Target, an Hpt domain-containing protein: MRNEQNSKIIDYSSALERVGGDESFLKELIDLYIEDFGEKFVQLQKAVEQENLDQVKEIGHSLKGSSGNLSLPSLQEASYQMEMAGKEKNIEKAKKALTLLDQEFRQLNEFLLKNN

Starting binder, a nanobody: QVQLQESGGGLVQAGGSLRLSCAASGRTSSLFEMGWFRQAPGKEREFVAAVYLKVGFPYNADSVKGRFTISRDNAKNTVSLQMNSLKPEDTAVYYCAARPRGLSYFGGFDYWGQGTQVTVSS

Co-folded model of the target and the binder:
């Protein structure tokens, strides 16, 4: 995988800088993010199914913040699209954002497996 | 320390199915993720599928997407790999693997089973 694609998944140097170079702590934060994402993704699936666009906005906003804090640009952008879908009361945009979030999270997992 | 024991391997014809199982014992409460890797003769070990144990979020290698499904049973500390539409290319030793939260290096699993042979005949 090219370095350009990897930096869109995670800006690793920025993420490591944010934790003062403590790679062990960064790995712990990434694991916490993974757990939080999994729980919120289930909540988003339910919110989209129920057309609860206020919840779509709130969860999208939360994931945008946590993705940004770990320098995850693609997940941050996908989360922003979900937040905007909720703000705009646009259920079709929310369905597309849900697919994008799933795709970008799987790419993060693949990146983490390759970078021993 | 964690011990992993695979079961369910064997010989099957192309197009057939197998279900692998992996039981974890020992200090299993620390485990964050479990998965399956495979190694064919003369090839490097490759990722097959994994699941985050608490949330149940699974993911697969592209080569097995749509054919293999990983699932977990936290009450029994087991993960299973349902393998459908098997091809001769799936012939390999399949290893169960597990990792704790925050203590492993990126992309690494700390605990490994002994492996179980899967052979898919044409």
């Amino acid at each position: 995988m090219r370095n350009e694609q990897n930096s869109k998944i995670i800006d690793y140097s920025s993420a490591l800088e944010r934790v003062g170079g403590d790679e062990s702590f960064l790995k712990e934060l990434i694991d916490l993010y993974i757990e939080d994402f999994g729980e919120k993704f289930v909540q988003l699936q339910k919110a989209v199914e129920q057309e609860n666009l206020d919840q779509v906005k709130e969860i999208g906003h939360s994931l945008k913040g946590s993705s940004g804090n770990l320098s995850l640009p693609s997940l941050q952008e996908a989360s922003y699209q979900m937040e905007m879908a909720g703000k705009e009361k646009n259920i079709e945009k929310a369905k597309k954002a849900l697919t994008l979030l799933d795709q970008e999270f799987r790419q993060l997992n693949e990146f983490l497996l390759k970078n021993n | 320390q964690v011990q992993l024991q695979e079961s369910g391997g064997g010989l099957v014809q192309a197009g057939g199915s197998l279900r692998l199982s992996c039981a974890a014992s020992g200090r299993t409460s620390s485990l964050f993720e479990m998965g399956w890797f495979r190694q064919a003769p003369g090839k490097e070990r490759e990722f097959v599928a994994a699941v985050y144990l608490k949330v149940g979020f699974p993911y697969n290698a592209d080569s097995v997407k749509g054919r293999f499904t990983i699932s977990r049973d936290n009450a029994k500390n087991t993960v299973s790999l349902q393998m459908n539409s098997l091809k001769p290319e799936d012939t390999a030793v399949y290893y169960c693997a597990a990792r704790p939260r925050g203590l492993s290096y990126f992309g690494g699993f700390d605990y490994w089973g002994q492996g179980t042979q899967v052979t898919v005949s044409s």

The site is a largely helical surface where the target's hydrophobic Ile30, Ile34, Phe41, Phe105, Leu112 and Leu113 lie beside acidic Asp31, Glu35 and Glu39. All structures and binding outcomes here are computed, not measured.

Numbering is sequential along each chain, not by antibody convention. Mutated residues belong to the binder, and the residues they touch belong to the target. The parent sequence is the best design so far.

## Candidate 1

Problem: In CDR3, Arg99 forms a salt bridge with Asp31, while Phe106 touches Tyr12, Lys27, Ile30 and Leu112. What follows from tyrosine in place of Arg99 and methionine in place of Phe106?

Solution: The candidate is predicted to bind far worse, with no reliable pose. Losing the charge pair may contribute.

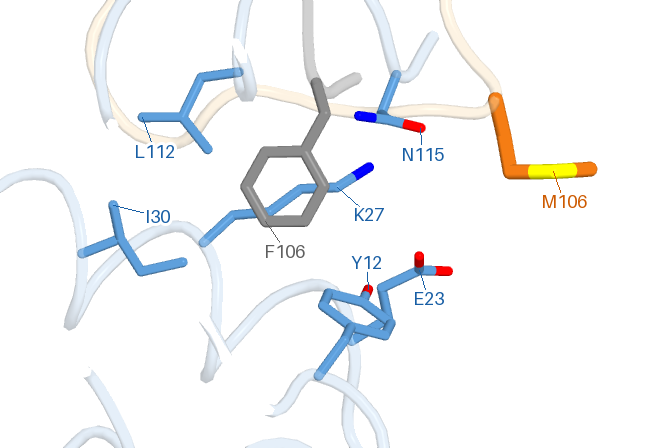
Methionine (orange) in place of Phe106 (gray), overlaid on the parent's pose near target Tyr12, Ile30 and Leu112 (blue). These views use one predicted model apiece and draw its polar contacts as dashes; the text follows the consensus of the predictions, so the two can differ.

## Candidate 2

Problem: Phe57 in CDR2 contacts Phe41, Phe105 and Arg106, and Gly107 grazes Asn115 and Asn116. What about tryptophan in place of Phe57, isoleucine in place of Gly107, and tyrosine in place of both Arg99 and Phe106?

Solution: Predicted binding is far worse, and placement is uncertain. The Arg99 salt bridge is again a suspect, though untested alone.

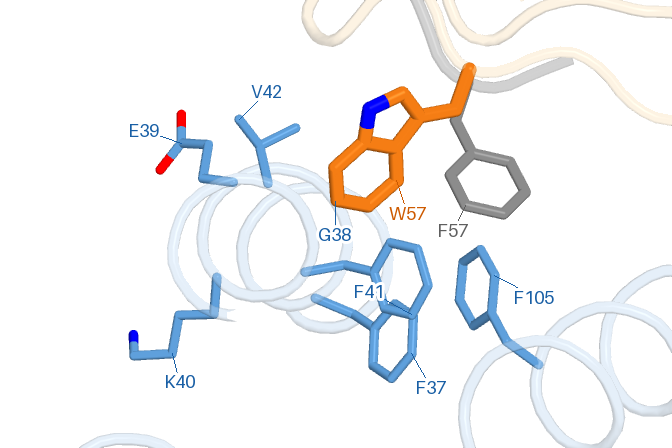
Tryptophan in place of Phe57, overlaid on the parent's pose near target Phe41 and Phe105.

## Candidate 3

Problem: Does leucine in place of Phe57, against Phe41, Phe105 and Arg106, matter?

Solution: It is predicted to bind about equally well, and the parent sequence stays. Leucine keeps only Phe105, suggesting that a smaller hydrophobic group suffices.

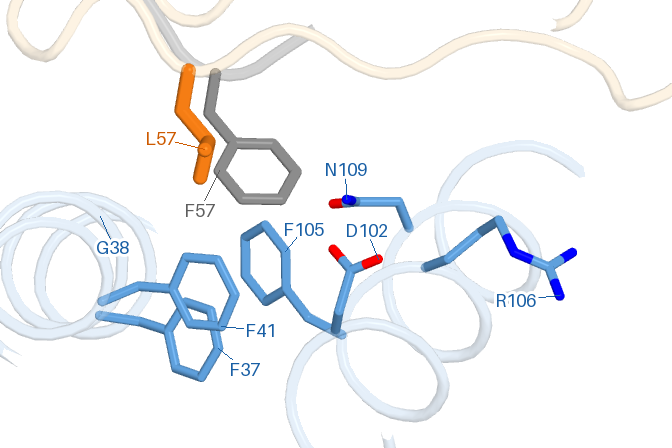
Leucine in place of Phe57, near target Phe41 and Phe105.

## Candidate 4

Problem: Val55 in CDR2 rests against Glu35 and Gly38. What does serine in place of Val55 do?

Solution: This candidate is predicted to bind better and becomes the parent sequence. Serine meets Gly38 and Glu39, where a small polar group probably suits the acidic surroundings.

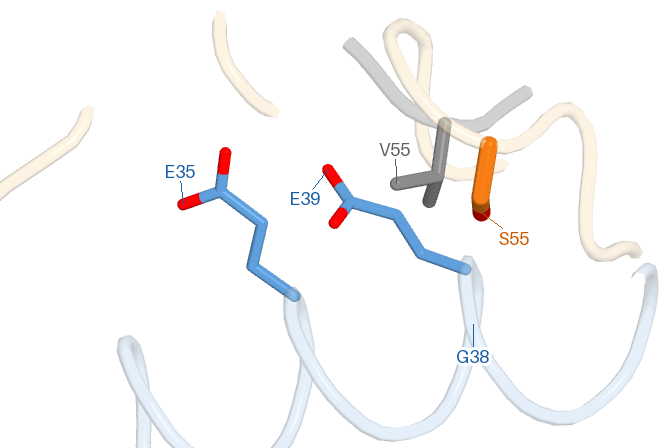
Serine in place of Val55, near target Glu35, Gly38 and Glu39.

## Candidate 5

Problem: Tyr59 in CDR2 spans Asn109 and Leu113. How does isoleucine in place of Tyr59 fare?

Solution: It is predicted to bind worse. Isoleucine retains Asn109 but seems too short to reach Leu113.

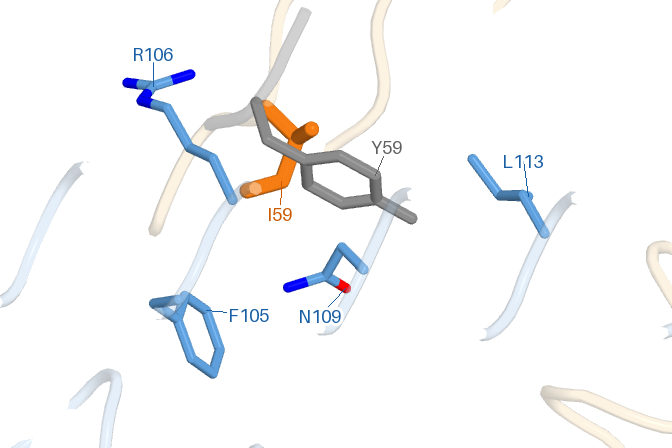
Isoleucine in place of Tyr59, near target Asn109 and Leu113.

## Candidate 6

Problem: Phe32 in CDR1 covers Asp31 and Ile34, and Gly108 in CDR3 brushes Asn116. What about isoleucine in place of Phe32 with lysine in place of Gly108?

Solution: Worse binding is predicted. Ile32 only grazes Glu35, and Lys108 finds no steady partner. The binder also loses Lys54's salt bridge to Glu35 and Gly102's backbone hydrogen bond to Asp31, suggesting shifted loops.

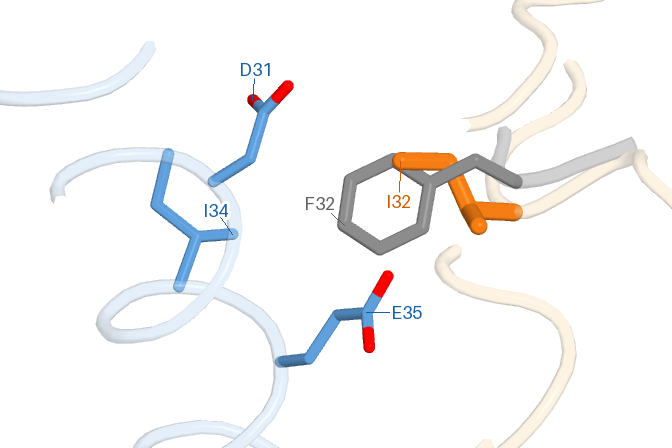
Isoleucine in place of Phe32, near target Asp31, Ile34 and Glu35.

## Candidate 7

Problem: In CDR3, Arg101 pairs with Glu35, and Gly102's backbone bonds to Asp31. What happens with tyrosine in place of Arg101 and arginine in place of Gly102?

Solution: The pair is predicted to bind far worse. No dependable pose emerges, but the relocated charge may fail to replace the salt bridge, or the loop may need glycine's flexibility.

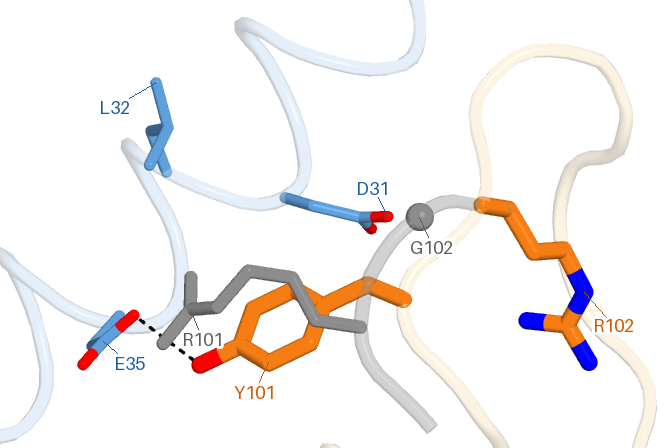
Tyrosine and arginine in place of Arg101 and Gly102, near target Asp31 and Glu35.

## Candidate 8

Problem: Phe32 covers Asp31 and Ile34, Lys54 pairs with Glu35 and Glu39, Phe57 meets the target's Phe37, Phe41 and Phe105, and Phe106's partners include Ile30 and Leu112. What about tryptophan in place of Phe32, arginine in place of Lys54, and isoleucine in place of both Phe57 and Phe106?

Solution: Predicted binding is far worse. Without a trustworthy pose, contacts cannot explain why.

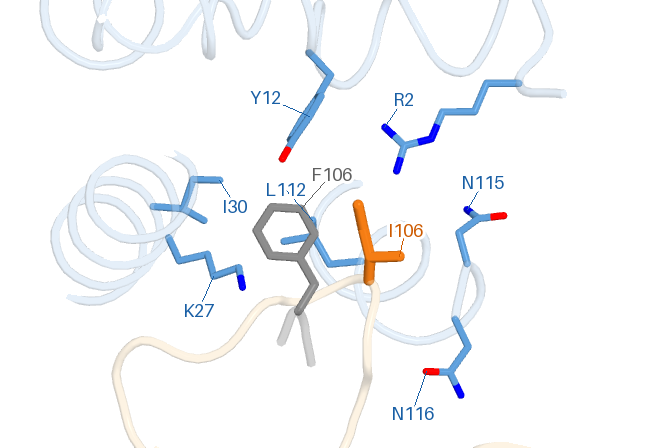
Isoleucine in place of Phe106, near target Tyr12, Ile30 and Leu112.

## Candidate 9

Problem: In CDR2, Ser55 touches Gly38 and Glu39, Phe57 the aromatic cluster, Pro58 Arg106, and Tyr59 Asn109 and Leu113. What comes of threonine in place of Ser55, serine in place of Pro58, and methionine in place of both Phe57 and Tyr59?

Solution: This version is predicted to bind far worse and cannot be placed reliably. Removing two aromatic rings and a proline may loosen the loop.

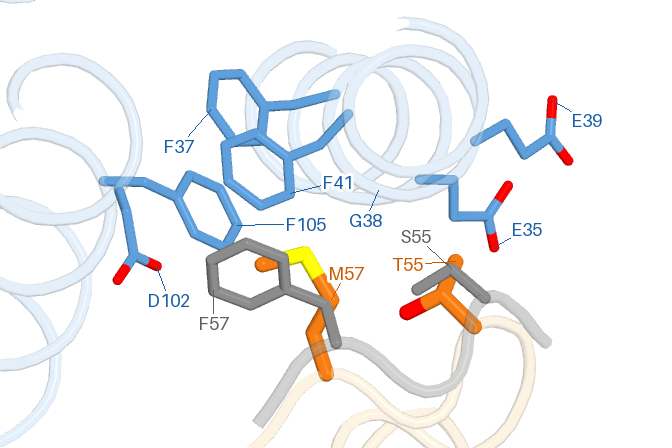
Methionine and threonine in place of Phe57 and Ser55, near target Gly38, Phe41 and Phe105.

## Candidate 10

Problem: Tyr59 and CDR3's Phe109 both touch Leu113. What about phenylalanine in place of Tyr59 and tryptophan in place of Phe109?

Solution: The candidate is predicted to bind worse. Phe59 meets Phe105 and Asn109, while Trp109 has no stable partner. Leaving Leu113 may be costly, as may losing Lys54's bridge to Glu35 and Phe106's contact with Tyr12.

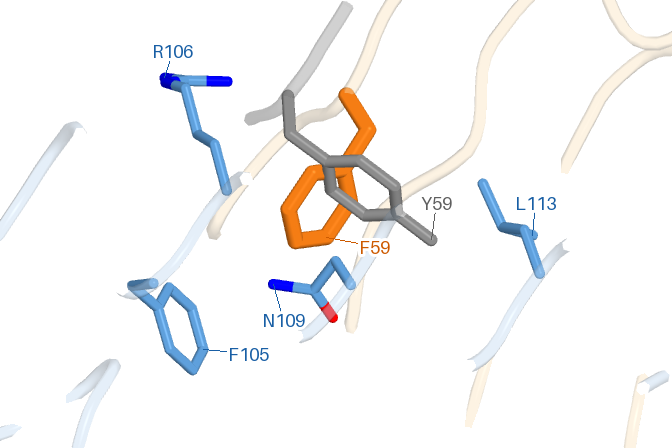
Phenylalanine in place of Tyr59, near target Phe105, Asn109 and Leu113.

## Candidate 11

Problem: Phe106 contacts Tyr12, Ile30, Leu112 and Asn116, sharing a backbone hydrogen bond with the last. What does isoleucine in place of Phe106 do alone?

Solution: Predicted binding is essentially unchanged, and the parent sequence stays. Isoleucine merely brushes Asn116, so the contacts do not explain this tolerance.

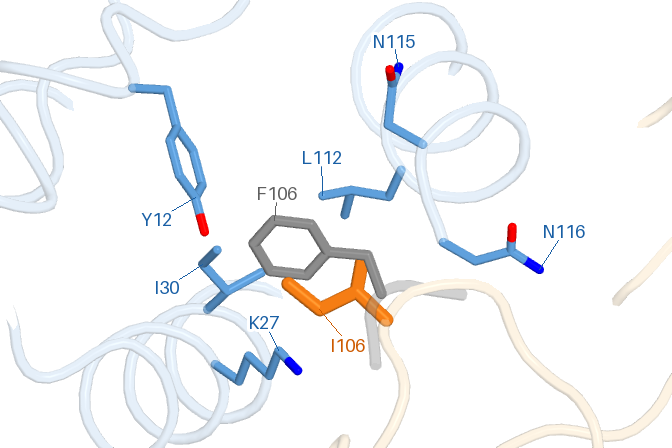
Isoleucine in place of Phe106, near target Ile30, Leu112 and Asn116.

## Candidate 12

Problem: Phe57 and Phe106 occupy their hydrophobic patches, while Leu103 grazes Asp31 and Tyr105 grazes Lys27, Asn115 and Asn116. What about tyrosine in place of Phe57, alanine in place of Leu103, glutamate in place of Tyr105 and isoleucine in place of Phe106?

Solution: The combination is predicted to bind better, and all four carry forward. Tyr57 keeps Phe41 and Phe105 and hydrogen-bonds to Asp102, while Ile106 contacts Lys27, Ile30 and Leu112. Ala103 and Glu105 skim Lys27, and Gly102's bond to Asp31 disappears. The new hydroxyl may help, but this candidate does not isolate it.

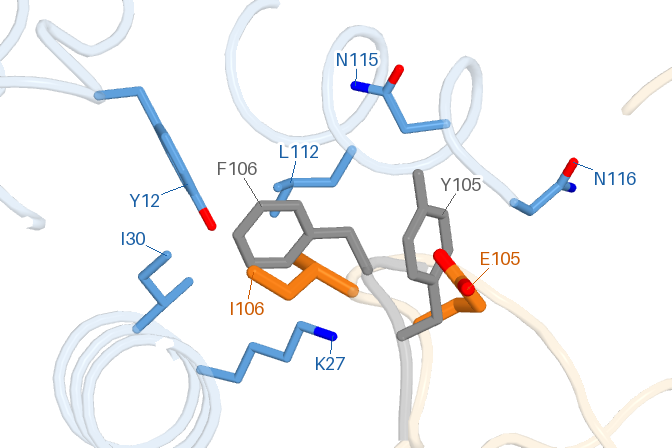
Isoleucine and glutamate in place of Phe106 and Tyr105, near target Lys27, Ile30 and Leu112.

## Candidate 13

Problem: Lys54 bridges to Glu35 and Glu39, and Ser104's backbone bonds to Lys27. What follows from tyrosine in place of Lys54 and tryptophan in place of Ser104?

Solution: Worse binding is predicted. Tyr54 barely reaches Glu35. Trp104 meets Lys27 and takes Ile30 and Leu112 from the binder's Ile106, so the salt bridges seem lost for little extra packing.

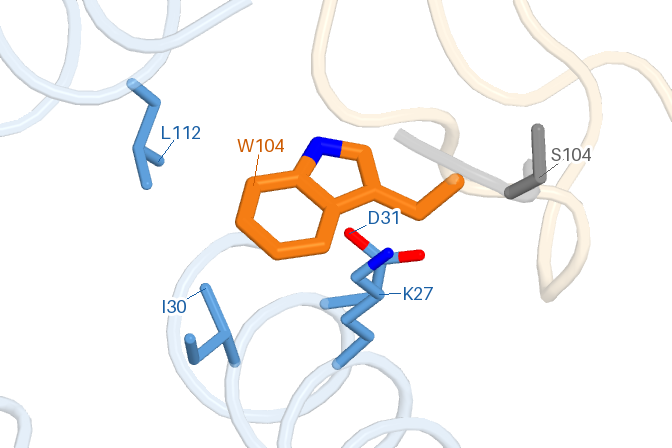
Tryptophan in place of Ser104, near target Lys27, Ile30 and Leu112.

## Candidate 14

Problem: Phe32 now covers Asp31, Ile34 and Glu35, and Gly108 brushes Asn116. How do isoleucine in place of Phe32 and lysine in place of Gly108 fare here?

Solution: The candidate is predicted to bind far better and becomes the parent sequence. Ile32 contacts Asp31 and Glu35, Lys108 skims Asn115 and Asn116, and Lys54 loses Glu35. The binder's Phe37 gains Asn116, Glu105 gains Asn115, and Ala103's backbone bonds to Lys27. The same pair hurts in candidate 6, so the benefit probably depends on the intervening mutations letting the loops settle differently.

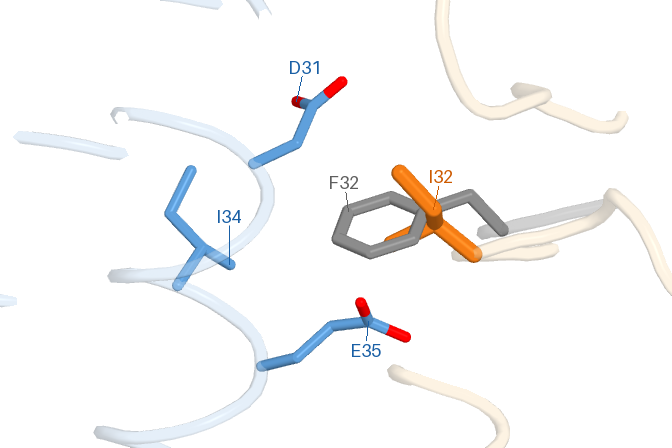
Isoleucine in place of Phe32, near target Asp31, Ile34 and Glu35.

## Candidate 15

Problem: Tyr52 in CDR2 contacts Ile34 and Phe105 and hydrogen-bonds to Asn109. What about asparagine in place of Tyr52?

Solution: It is predicted to bind worse, although Gly102 regains its bond to Asp31. Asparagine only grazes Ile34 and Glu35, apparently lacking the ring's reach.

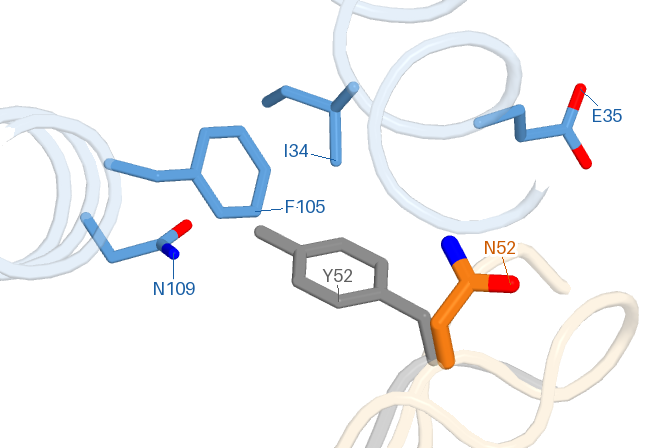
Asparagine in place of Tyr52, near target Ile34, Phe105 and Asn109.

## Candidate 16

Problem: Ser55 lies against Gly38 and Glu39. What does valine in place of Ser55 do?

Solution: The reversion is predicted to bind far worse. Valine keeps both partners and Ser104 bonds to Lys27, but Ile32 loses Glu35 and Lys54 loses packing against Glu39. The branched, nonpolar group may disturb its neighbours.

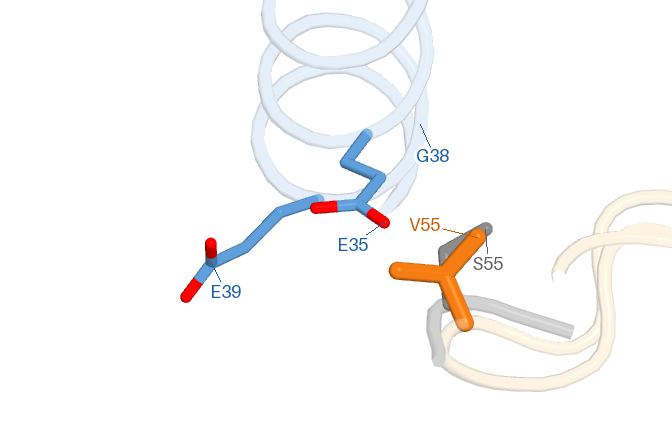
Valine in place of Ser55, near target Gly38 and Glu39.

## Candidate 17

Problem: Ser55 touches Gly38 and Glu39, Tyr57 bonds to Asp102, Glu105 meets Asn115, and Ile106 covers Lys27, Ile30 and Leu112. What about threonine in place of Ser55, asparagine in place of Glu105, and phenylalanine in place of both Tyr57 and Ile106?

Solution: Far worse binding is predicted. Phe106 adds Asp31 and Asn116, but Thr55 loses Glu39, Phe57 loses Asp102, Asn105 has no steady partner, and Ile32 leaves Asp31 and Glu35. These losses plausibly outweigh the gains.

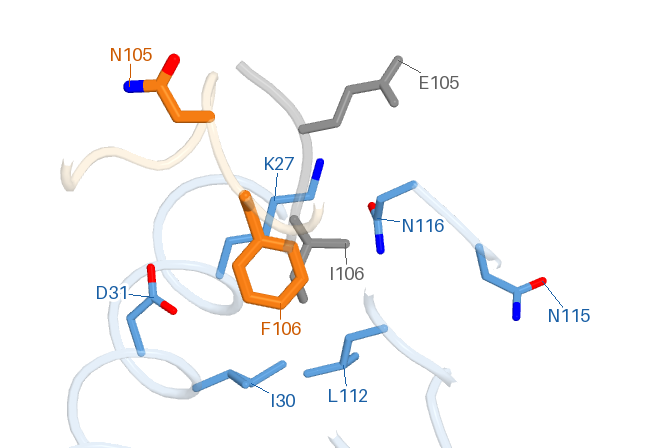
Phenylalanine and asparagine in place of Ile106 and Glu105, near target Ile30, Leu112 and Asn115.

## Candidate 18

Problem: Tyr57 touches Phe41 and Phe105 and bonds to Asp102. What does phenylalanine in place of Tyr57 do alone?

Solution: It is predicted to bind worse. Both ring contacts survive, pointing to the lost hydrogen bond as the likely cause.

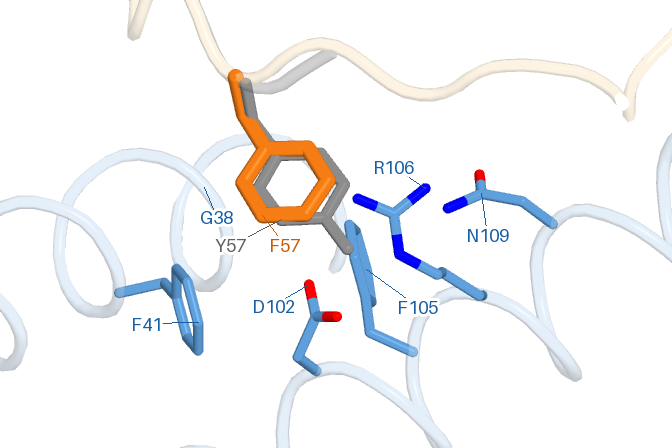
Phenylalanine in place of Tyr57, near target Phe41, Asp102 and Phe105.

## What the predictions favor

The best design is candidate 14, predicted to bind far better than the start: QVQLQESGGGLVQAGGSLRLSCAASGRTSSLIEMGWFRQAPGKEREFVAAVYLKSGYPYNADSVKGRFTISRDNAKNTVSLQMNSLKPEDTAVYYCAARPRGASEIGKFDYWGQGTQVTVSS

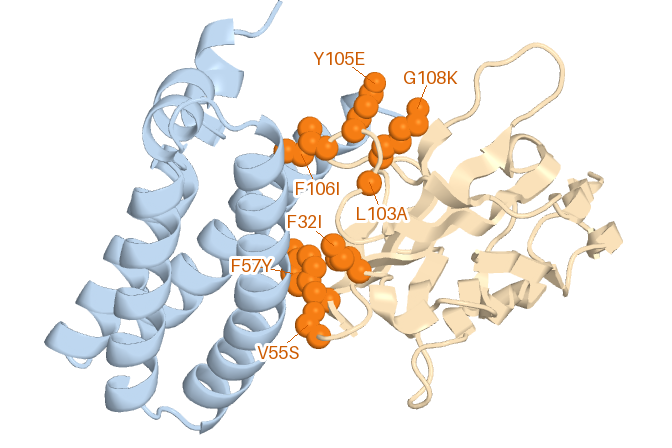
The final complex, with the target pale blue, the binder pale orange and side chains that differ from the start as orange spheres.

The clearest preferences lie in the binder's CDR2. The predictions favor tyrosine at 52, reaching Ile34, Phe105 and Asn109, and a small polar serine at 55, against Gly38 and Glu39. At 57, tyrosine combines aromatic packing with a hydrogen bond to Asp102, and at 59 it is preferred to isoleucine.

Positive charges at binder positions 54, 99 and 101 appear to suit the target's Glu39, Asp31 and Glu35, though none is tested alone. Position 106 accepts isoleucine or phenylalanine near Ile30 and Leu112. The binder's Ile32 and Lys108 help as a pair only in the design already carrying Tyr57, Ala103, Glu105 and Ile106.

The predictions argue against valine at 55, shorter side chains at 52 or 59, dropping the hydroxyl at 57, and removing the positive charges that face the target's acidic helix.